Engineer: The target is an IstB-like ATP binding protein from Lachnospiraceae.

Target sequence: MAMAKRYVENWEKVRQEHIGLLLWGNLGSGKTYMAAAIANALLEQEKKVLMTDFARISNISKFDAEEYVKSLDSYVLLIIDDLGAKQDSEFALQNIGNVINRRWTSGKPLIVTTNLDLANIKNVKEQELMFARVLDRILDMCRLIHMETAESKRVASGKHKHEILKEIFGKEEPSNGNG

Starting minibinder: SEYEGMTVIISNNENFSLEYDFATGIATFTSKDGDTYEYKSIEEALSEAEKLSKKDRENLKKDIDFFILLFFD

Here is the predicted structure of the unmutated complex.
């Protein structure tokens, strides 16, 4: 995990420049593992780091939300795992929005992981307007890193992939007569 | 290498994008019009920066500096 090590090694610059990460890619690409590696390394340095997830934030009661959101200010790094496009309620999305907005205002680093396909960010934002505002703030704080599995990468690498598919199907183009 | 499963979007905005594929070493620049240009290195892709507005050039250079920080010395 050389990237995680470099983020931690350059922590003072990361903190001064407010550099967050948005890690996206398919399930099993190592996003959560990378985020956890960063968290563990900074915790070993006695930095105050919190790693949580969007489900936990969504489930904060109305009576606890203000205190919880305020408590997040003390963490020098906040990591929120598993961003999804759909929220179960307006209150859940409001909780997420409040956390993200407060982090954005503070200028402290944020790391987010998601399985959402961000190849076309415009399409993702058009699905839900309130979510689009949250995503815009995350994108403002965070550098975008696409992570693929090694298997996905080999399949996508062009000419060799084409030859393998020909061998597997035994035909030049497998017919799907229904279209 | 450890990064061969990664494609990193170095910069992405409404005006252009730049990505780097660790498996091939190819940097791909996509213009506002959707035209794509492949370069054998990020350094060669920097030729596109001279075609950009001053603001976009500055943003691209910041994004490249951050990419280098994370993945190189």
């Amino acid at each position: 995990m050389a990237m995680a090590k470099r983020y931690v090694e350059n922590w003072e610059k990361v903190r001064q420049e407010h550099i967050g990460l948005l890690l996206w890619g398919n399930l099993g690409s190592g996003k959560t593992y990378m985020a956890a590696a960063i968290a563990n390394a900074l915790l070993e340095q006695e930095k105050k780091v919190l790693m949580t997830d969007f489900a936990r934030i969504s489930n904060i009661s109305k009576f606890d939300a203000e205190e919880y959101v305020k408590s997040l200010d003390s963490y020098v790094l906040l990591i929120i795992d598993d961003l999804g496009a759909k929220q179960d309620s307006e209150f859940a999305l409001q909780n997420i929005g409040n956390v993200i907005n407060r982090r954005w205002t503070s200028g402290k680093p944020l790391i987010v992981t998601t399985n959402l396909d961000l190849a076309n960010i415009k399409n993702v934002k058009e699905q839900e307007l309130m979510f689009a505002r949250v995503l815009d703030r995350i994108l403002d704080m965070c550098r975008l890193i696409h992570m693929e599995t090694a298997e996905s990468k080999r399949v996508a690498s062009g000419k060799h992939k084409h030859e393998i598919l020909k061998e597997i199907f035994g035909k030049e183009e497998p017919s799907n007569g229904n279209g | 290498s450890e990064y061969e499963g990664m494609t990193v979007i170095i910069s992405n905005n409404e005006n252009f994008s730049l990505e780097y594929d660790f498996a091939t070493g190819i940097a791909t620049f996509t213009s506002k019009d959707g035209d794509t240009y492949e370069y054998k290195s990020i350094e060669e892709a920097l030729s596109e920066a001279e075609k950009l507005s001053k603001k976009d050039r500055e943003n691209l250079k910041k994004d490249i500096d951050f990419f280098i920080l994370l993945f190189f010395d």

Analyst: Every structure and binding outcome discussed here is a computational prediction, not a measurement.

Engineer: What does I9T do? The binder's I9, in its first strand, rests against target L144.

Analyst: It is predicted to stabilize the complex, so this mutant becomes the reference, the design that the next change builds on. T9 still touches target L144 and adds a backbone hydrogen bond to it. Threonine is branched like isoleucine but smaller, which may let the two strands pair more closely.

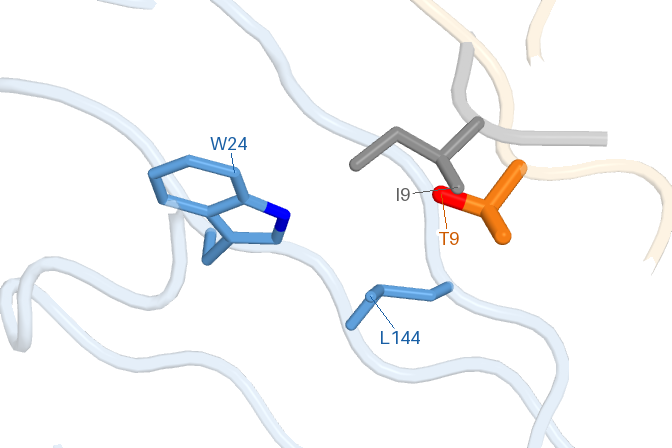
I9T beside target W24 and L144, with the old side chain gray, the new one orange and target residues blue. Here and below, any dashes link polar atoms that lie close in one sampled model; the text counts only contacts that most of the models share.

Engineer: Further along that strand, N12 only grazes target I121. What about N12E?

Analyst: Computed binding goes down, and N12 stays. The binder shifts, leaving the glutamate just brushing target L144. The new charge may lack a partner, though the contacts give no clear cause.

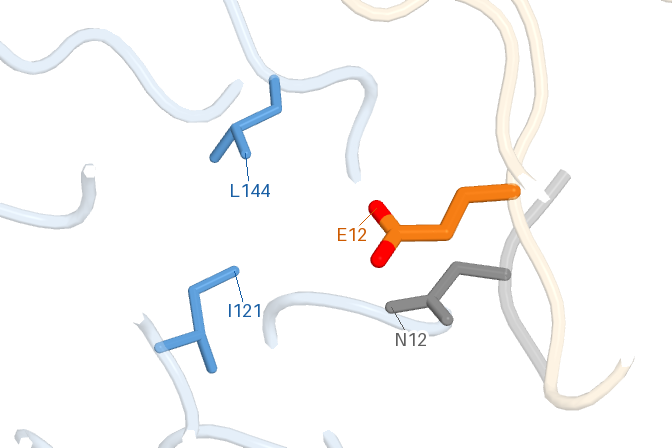
N12E with target I121 and L144.

Engineer: And V8E? That first-strand valine lies against target I145.

Analyst: Predicted binding is far weaker, with no reliable placement of the binder, so the change is dropped. Burying a charge against a hydrophobic side chain is probably too costly.

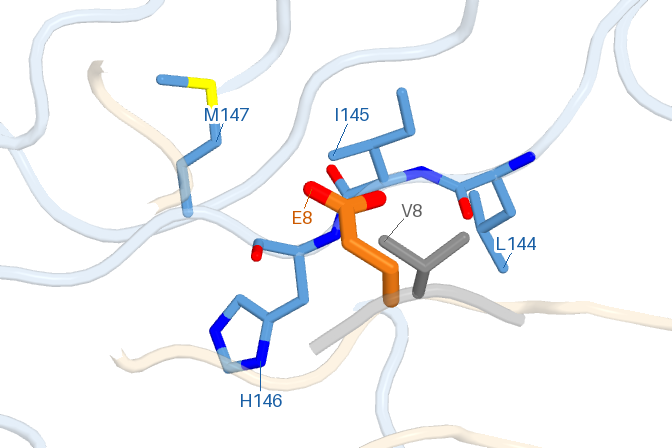
V8E laid onto the earlier pose, with target L144, I145, H146 and M147.

Engineer: In the binder's second helix, F71 contacts target M3. How does F71T fare?

Analyst: It is predicted to destabilize the complex, so F71 remains. The binder moves, and threonine hardly reaches target M3 and R6. It seems too small to replace the ring's nonpolar surface.

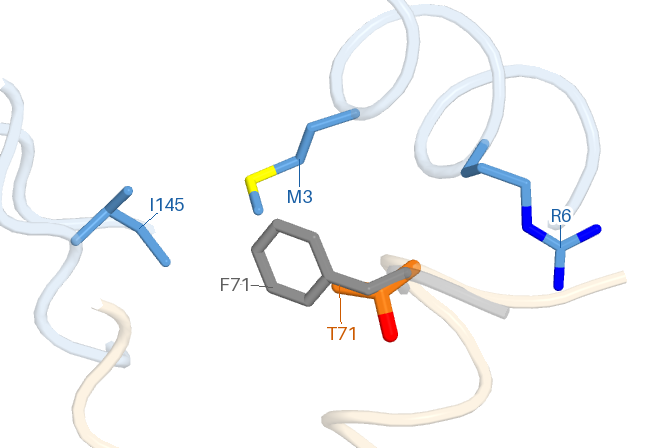
F71T near target M3, R6 and I145.

Engineer: What about E14F+F66Y? The binder's loop residue E14 has no steady partner, while F66, in the second helix, meets target I19 and R143.

Analyst: Computed binding goes up, and both changes enter the reference. F14 reaches a hydrophobic patch of target W24, L118, I121 and L144, while Y66 keeps the old ring's partners. The binder also repositions, its G5 and T7 forming backbone hydrogen bonds with target A150 and E148. Covering the patch may help, but neither change can be credited alone.

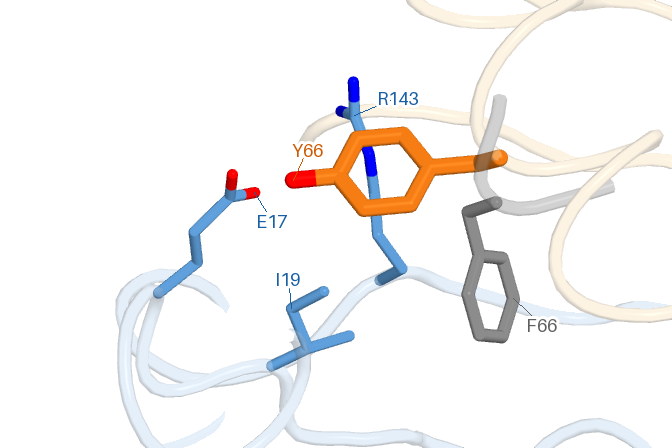
F66Y with target E17, I19 and R143, the old binder laid onto the new pose.

Engineer: Besides pairing with target E148, the first strand's T7 leans on target K153. What happens with T7I?

Analyst: Predicted binding is stronger, and I7 is carried forward. It keeps both contacts and adds packing against target A150. A larger nonpolar side chain probably suits that alanine and the lysine's hydrocarbon stem.

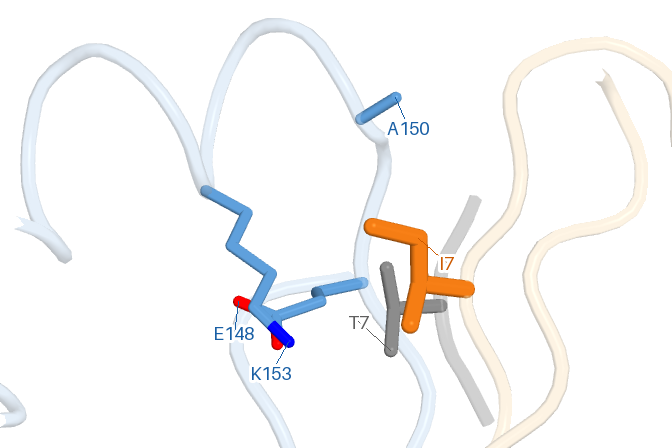
T7I with target E148, A150 and K153.

Engineer: In the binder's tail, F72 hydrogen bonds to target R6 through its backbone. Does F72Y matter?

Analyst: The change is predicted to stabilize the complex and joins the reference. Y72 makes the same bond. Elsewhere, binder Y3, I10 and Y66 gain packing against target M147, R143 and L21, respectively, but nothing local explains why a hydroxyl helps.

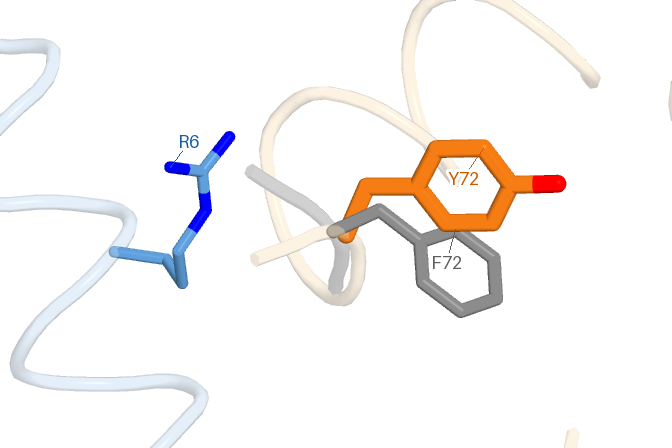
F72Y beside target R6.

Engineer: Consider S11D+L69Y. The first strand's S11 pairs with the backbone of target L144. The second helix's L69 nestles among target Y7, N10, K13 and V14, its backbone bonding to target R6 and N10.

Analyst: Computed binding falls sharply, and neither change is kept. No dependable bound arrangement emerges. Aspartate tends to suit strands poorly, and tyrosine may crowd the leucine's site, but this mutant cannot separate those effects.

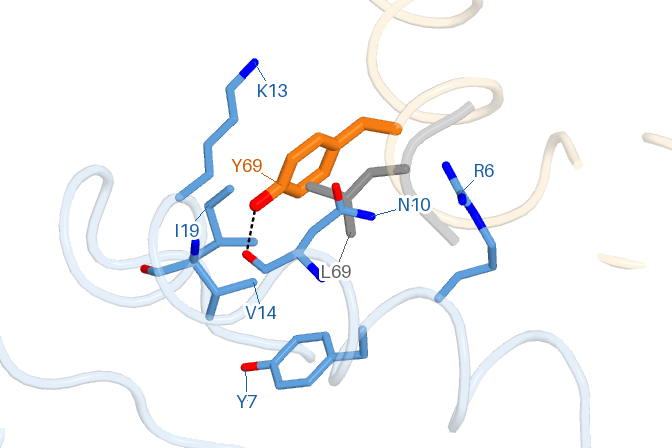
L69Y among target R6, Y7, N10, K13, V14 and I19.

Engineer: What of Y3H? In the binder's opening loop, Y3 touches target A2 and M147 and hydrogen bonds to the backbone of target M3.

Analyst: Predicted binding is much weaker, so Y3 stays. Histidine only skims target A2 and M3, and binder M6 loses its packing against target M147 and E148. The shorter side chain probably cannot span the gap that tyrosine bridges.

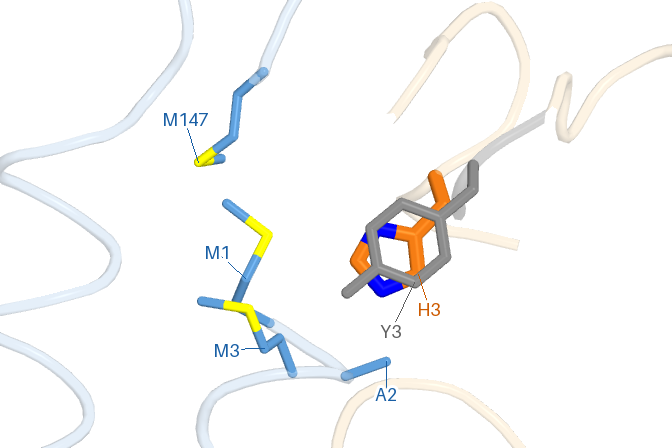
Y3H with target M1, A2, M3 and M147.

Engineer: The first strand's I10 sits against target R143 and I145. How does I10L compare?

Analyst: It is predicted to destabilize the complex greatly and is set aside. Leucine makes only glancing contact with target L144, and binder Y3 and V8 lose their packing against target M147. The two residues are the same size, so shape is the likely cause: isoleucine branches nearer the backbone, which favors strands.

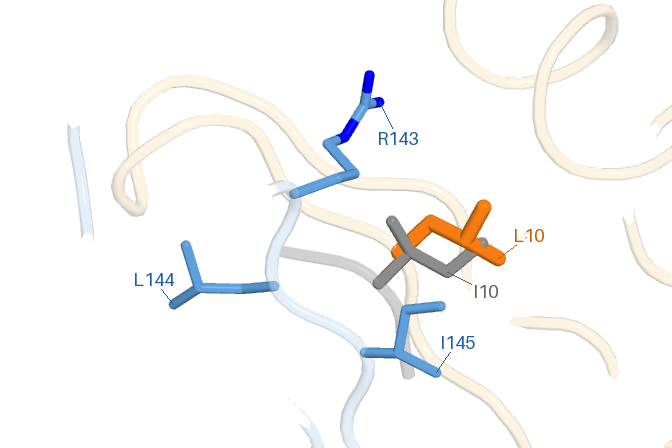
I10L beside target R143, L144 and I145.

Engineer: And the reversal I7T? The binder's I7 pairs with target E148 and contacts target A150 and K153.

Analyst: Computed binding drops, so the reference keeps isoleucine. Threonine holds the backbone bond but loses both packing contacts. This agrees with T7I and suggests that the side chain contributes beyond strand pairing.

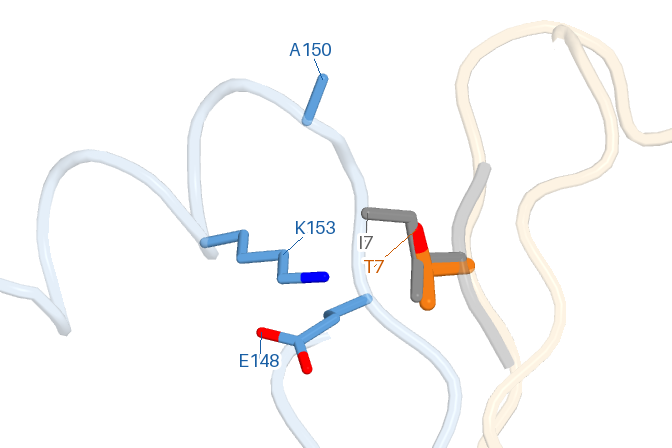
I7T with target E148, A150 and K153.

Engineer: What does L69Y do alone, replacing the leucine that lies among target Y7, N10, K13 and V14?

Analyst: Predicted binding is far weaker, and L69 stays. Tyrosine touches target N10, K13 and I19, but loses target Y7 and V14 and the backbone bonds to target R6 and N10. The ring probably fits poorly here. That could account for the S11D+L69Y result, though the effect of S11D remains unknown.

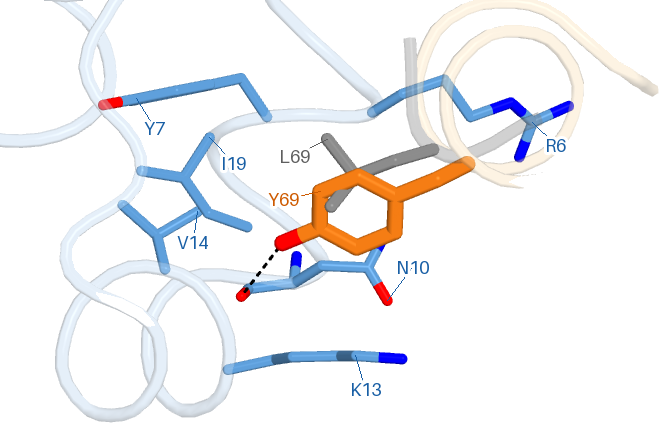
L69Y with target R6, Y7, N10, K13, V14 and I19.

Engineer: In the same helix, L70 contacts target M3, Y7, L21 and I145, and F71 contacts target M3 and M147. What about L70Y+F71R?

Analyst: Computed binding goes down steeply, and the pair is discarded. The binder cannot be placed with confidence. Extra bulk, a positive charge or both may be incompatible with this hydrophobic surface.

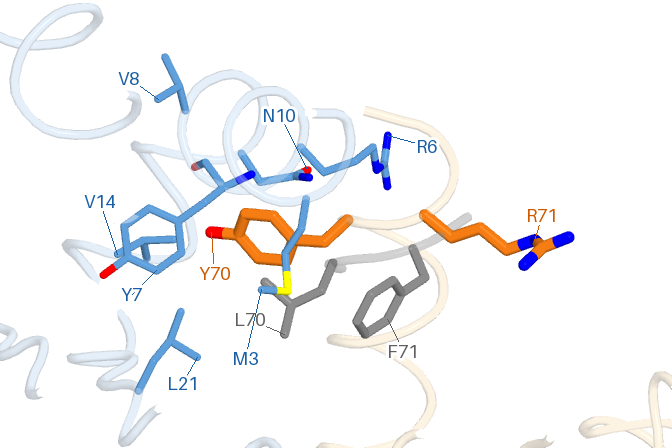
L70Y+F71R laid onto the earlier pose, with target residues including M3, Y7 and L21.

Engineer: How about E2K+N12S? The opening loop's E2 touches target A2 and bonds to its backbone, while the first strand's N12 now rests on target R143.

Analyst: Together they are predicted to destabilize the complex severely, so the reference stands. K2 touches target A2 without the hydrogen bond, and S12 has no steady partner. The binder shifts, breaking the bonds from its Y3 and G5 to target M3 and A150. Either change could be responsible.

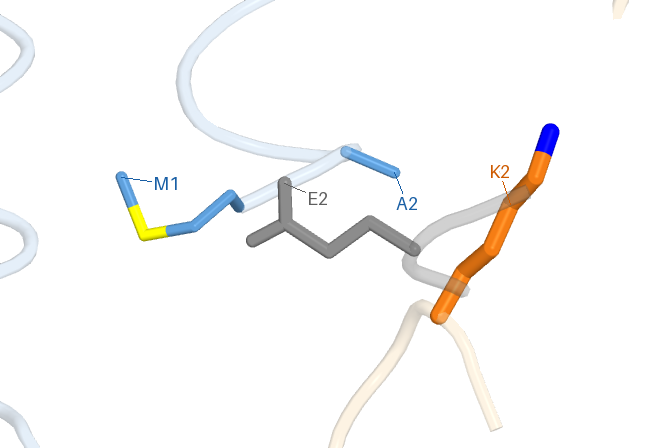
E2K near target M1 and A2.

Engineer: And R57K+Y72Q? The second helix's R57 has no lasting target contact, and the tail's Y72 bonds to target R6 through its backbone.

Analyst: Predicted binding is stronger, making this mutant the reference. K57 also lacks a steady partner, Q72 keeps the backbone bond, and binder E2 gains a hydrogen bond to the backbone of target M1. Position 72 apparently needs no ring, but the contacts do not reveal which change helps.

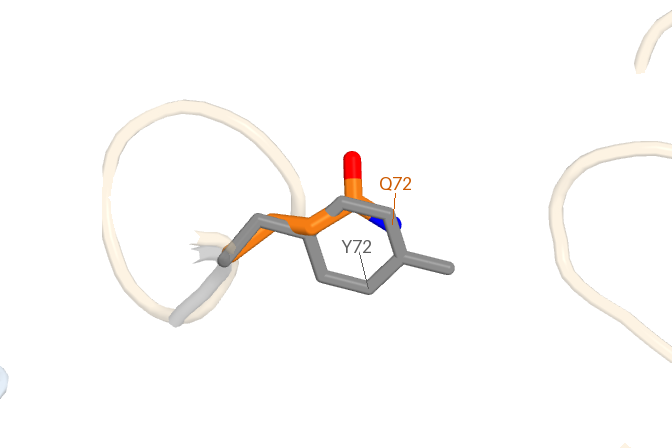
Y72Q, with no target residue close enough to be drawn.

Engineer: The binder's loop residue F22 only brushes target M147. What does F22H do?

Analyst: Computed binding goes down a long way, so F22 is retained. Histidine makes no steady target contact, and the strand pairing slips, with binder I7 and T9 now bonding to target H146 and L144. Binder Y3 and G5 lose their hydrogen bonds to the target. Phenylalanine may support the binder's own fold, holding the interface in place indirectly.

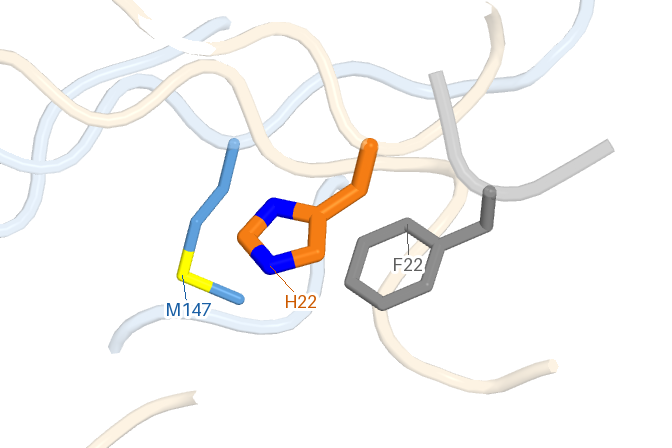
F22H beside target M147.

Engineer: Which design comes out best overall?

Analyst: The one carrying T7I+I9T+E14F+R57K+F66Y+F72Q. Its predicted binding is far stronger than the starting design's, and its interface is modelled with confidence.

Final sequence: SEYEGMIVTISNNFNFSLEYDFATGIATFTSKDGDTYEYKSIEEALSEAEKLSKKDKENLKKDIDYFILLFQD

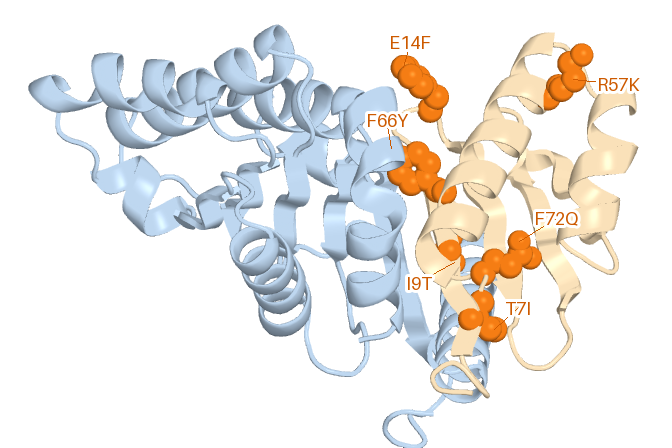
The whole final complex, with the target pale blue, the binder pale orange and side chains that differ from the start as orange spheres.

Engineer: What does this target want from a binder?

Analyst: The predictions favor a strand that pairs along the target's own, with binder G5, I7, T9 and S11 bonding to the backbones of target A150, E148, H146 and L144. They prefer side chains that branch near the backbone: isoleucine at 7 and 10, valine at 8 and threonine at 9.

They also favor a helix that sets binder L69, L70 and F71 against the hydrophobic surface around target M3, Y7, V14 and M147. Nearby, binder Y66 packs against target I19 and L21, and binder D63 forms a salt bridge with target R143. The binder's E2 and Y3 hold the start of the target chain through hydrogen bonds, while its position 72 contributes a backbone bond. Binder F14 is kept, though it is not among the final design's steady contacts.

On the binder, the predictions argue against a charge at 8, leucine at 10, a bulky ring at 69, a small polar residue at 71, and histidine at 3 or 22.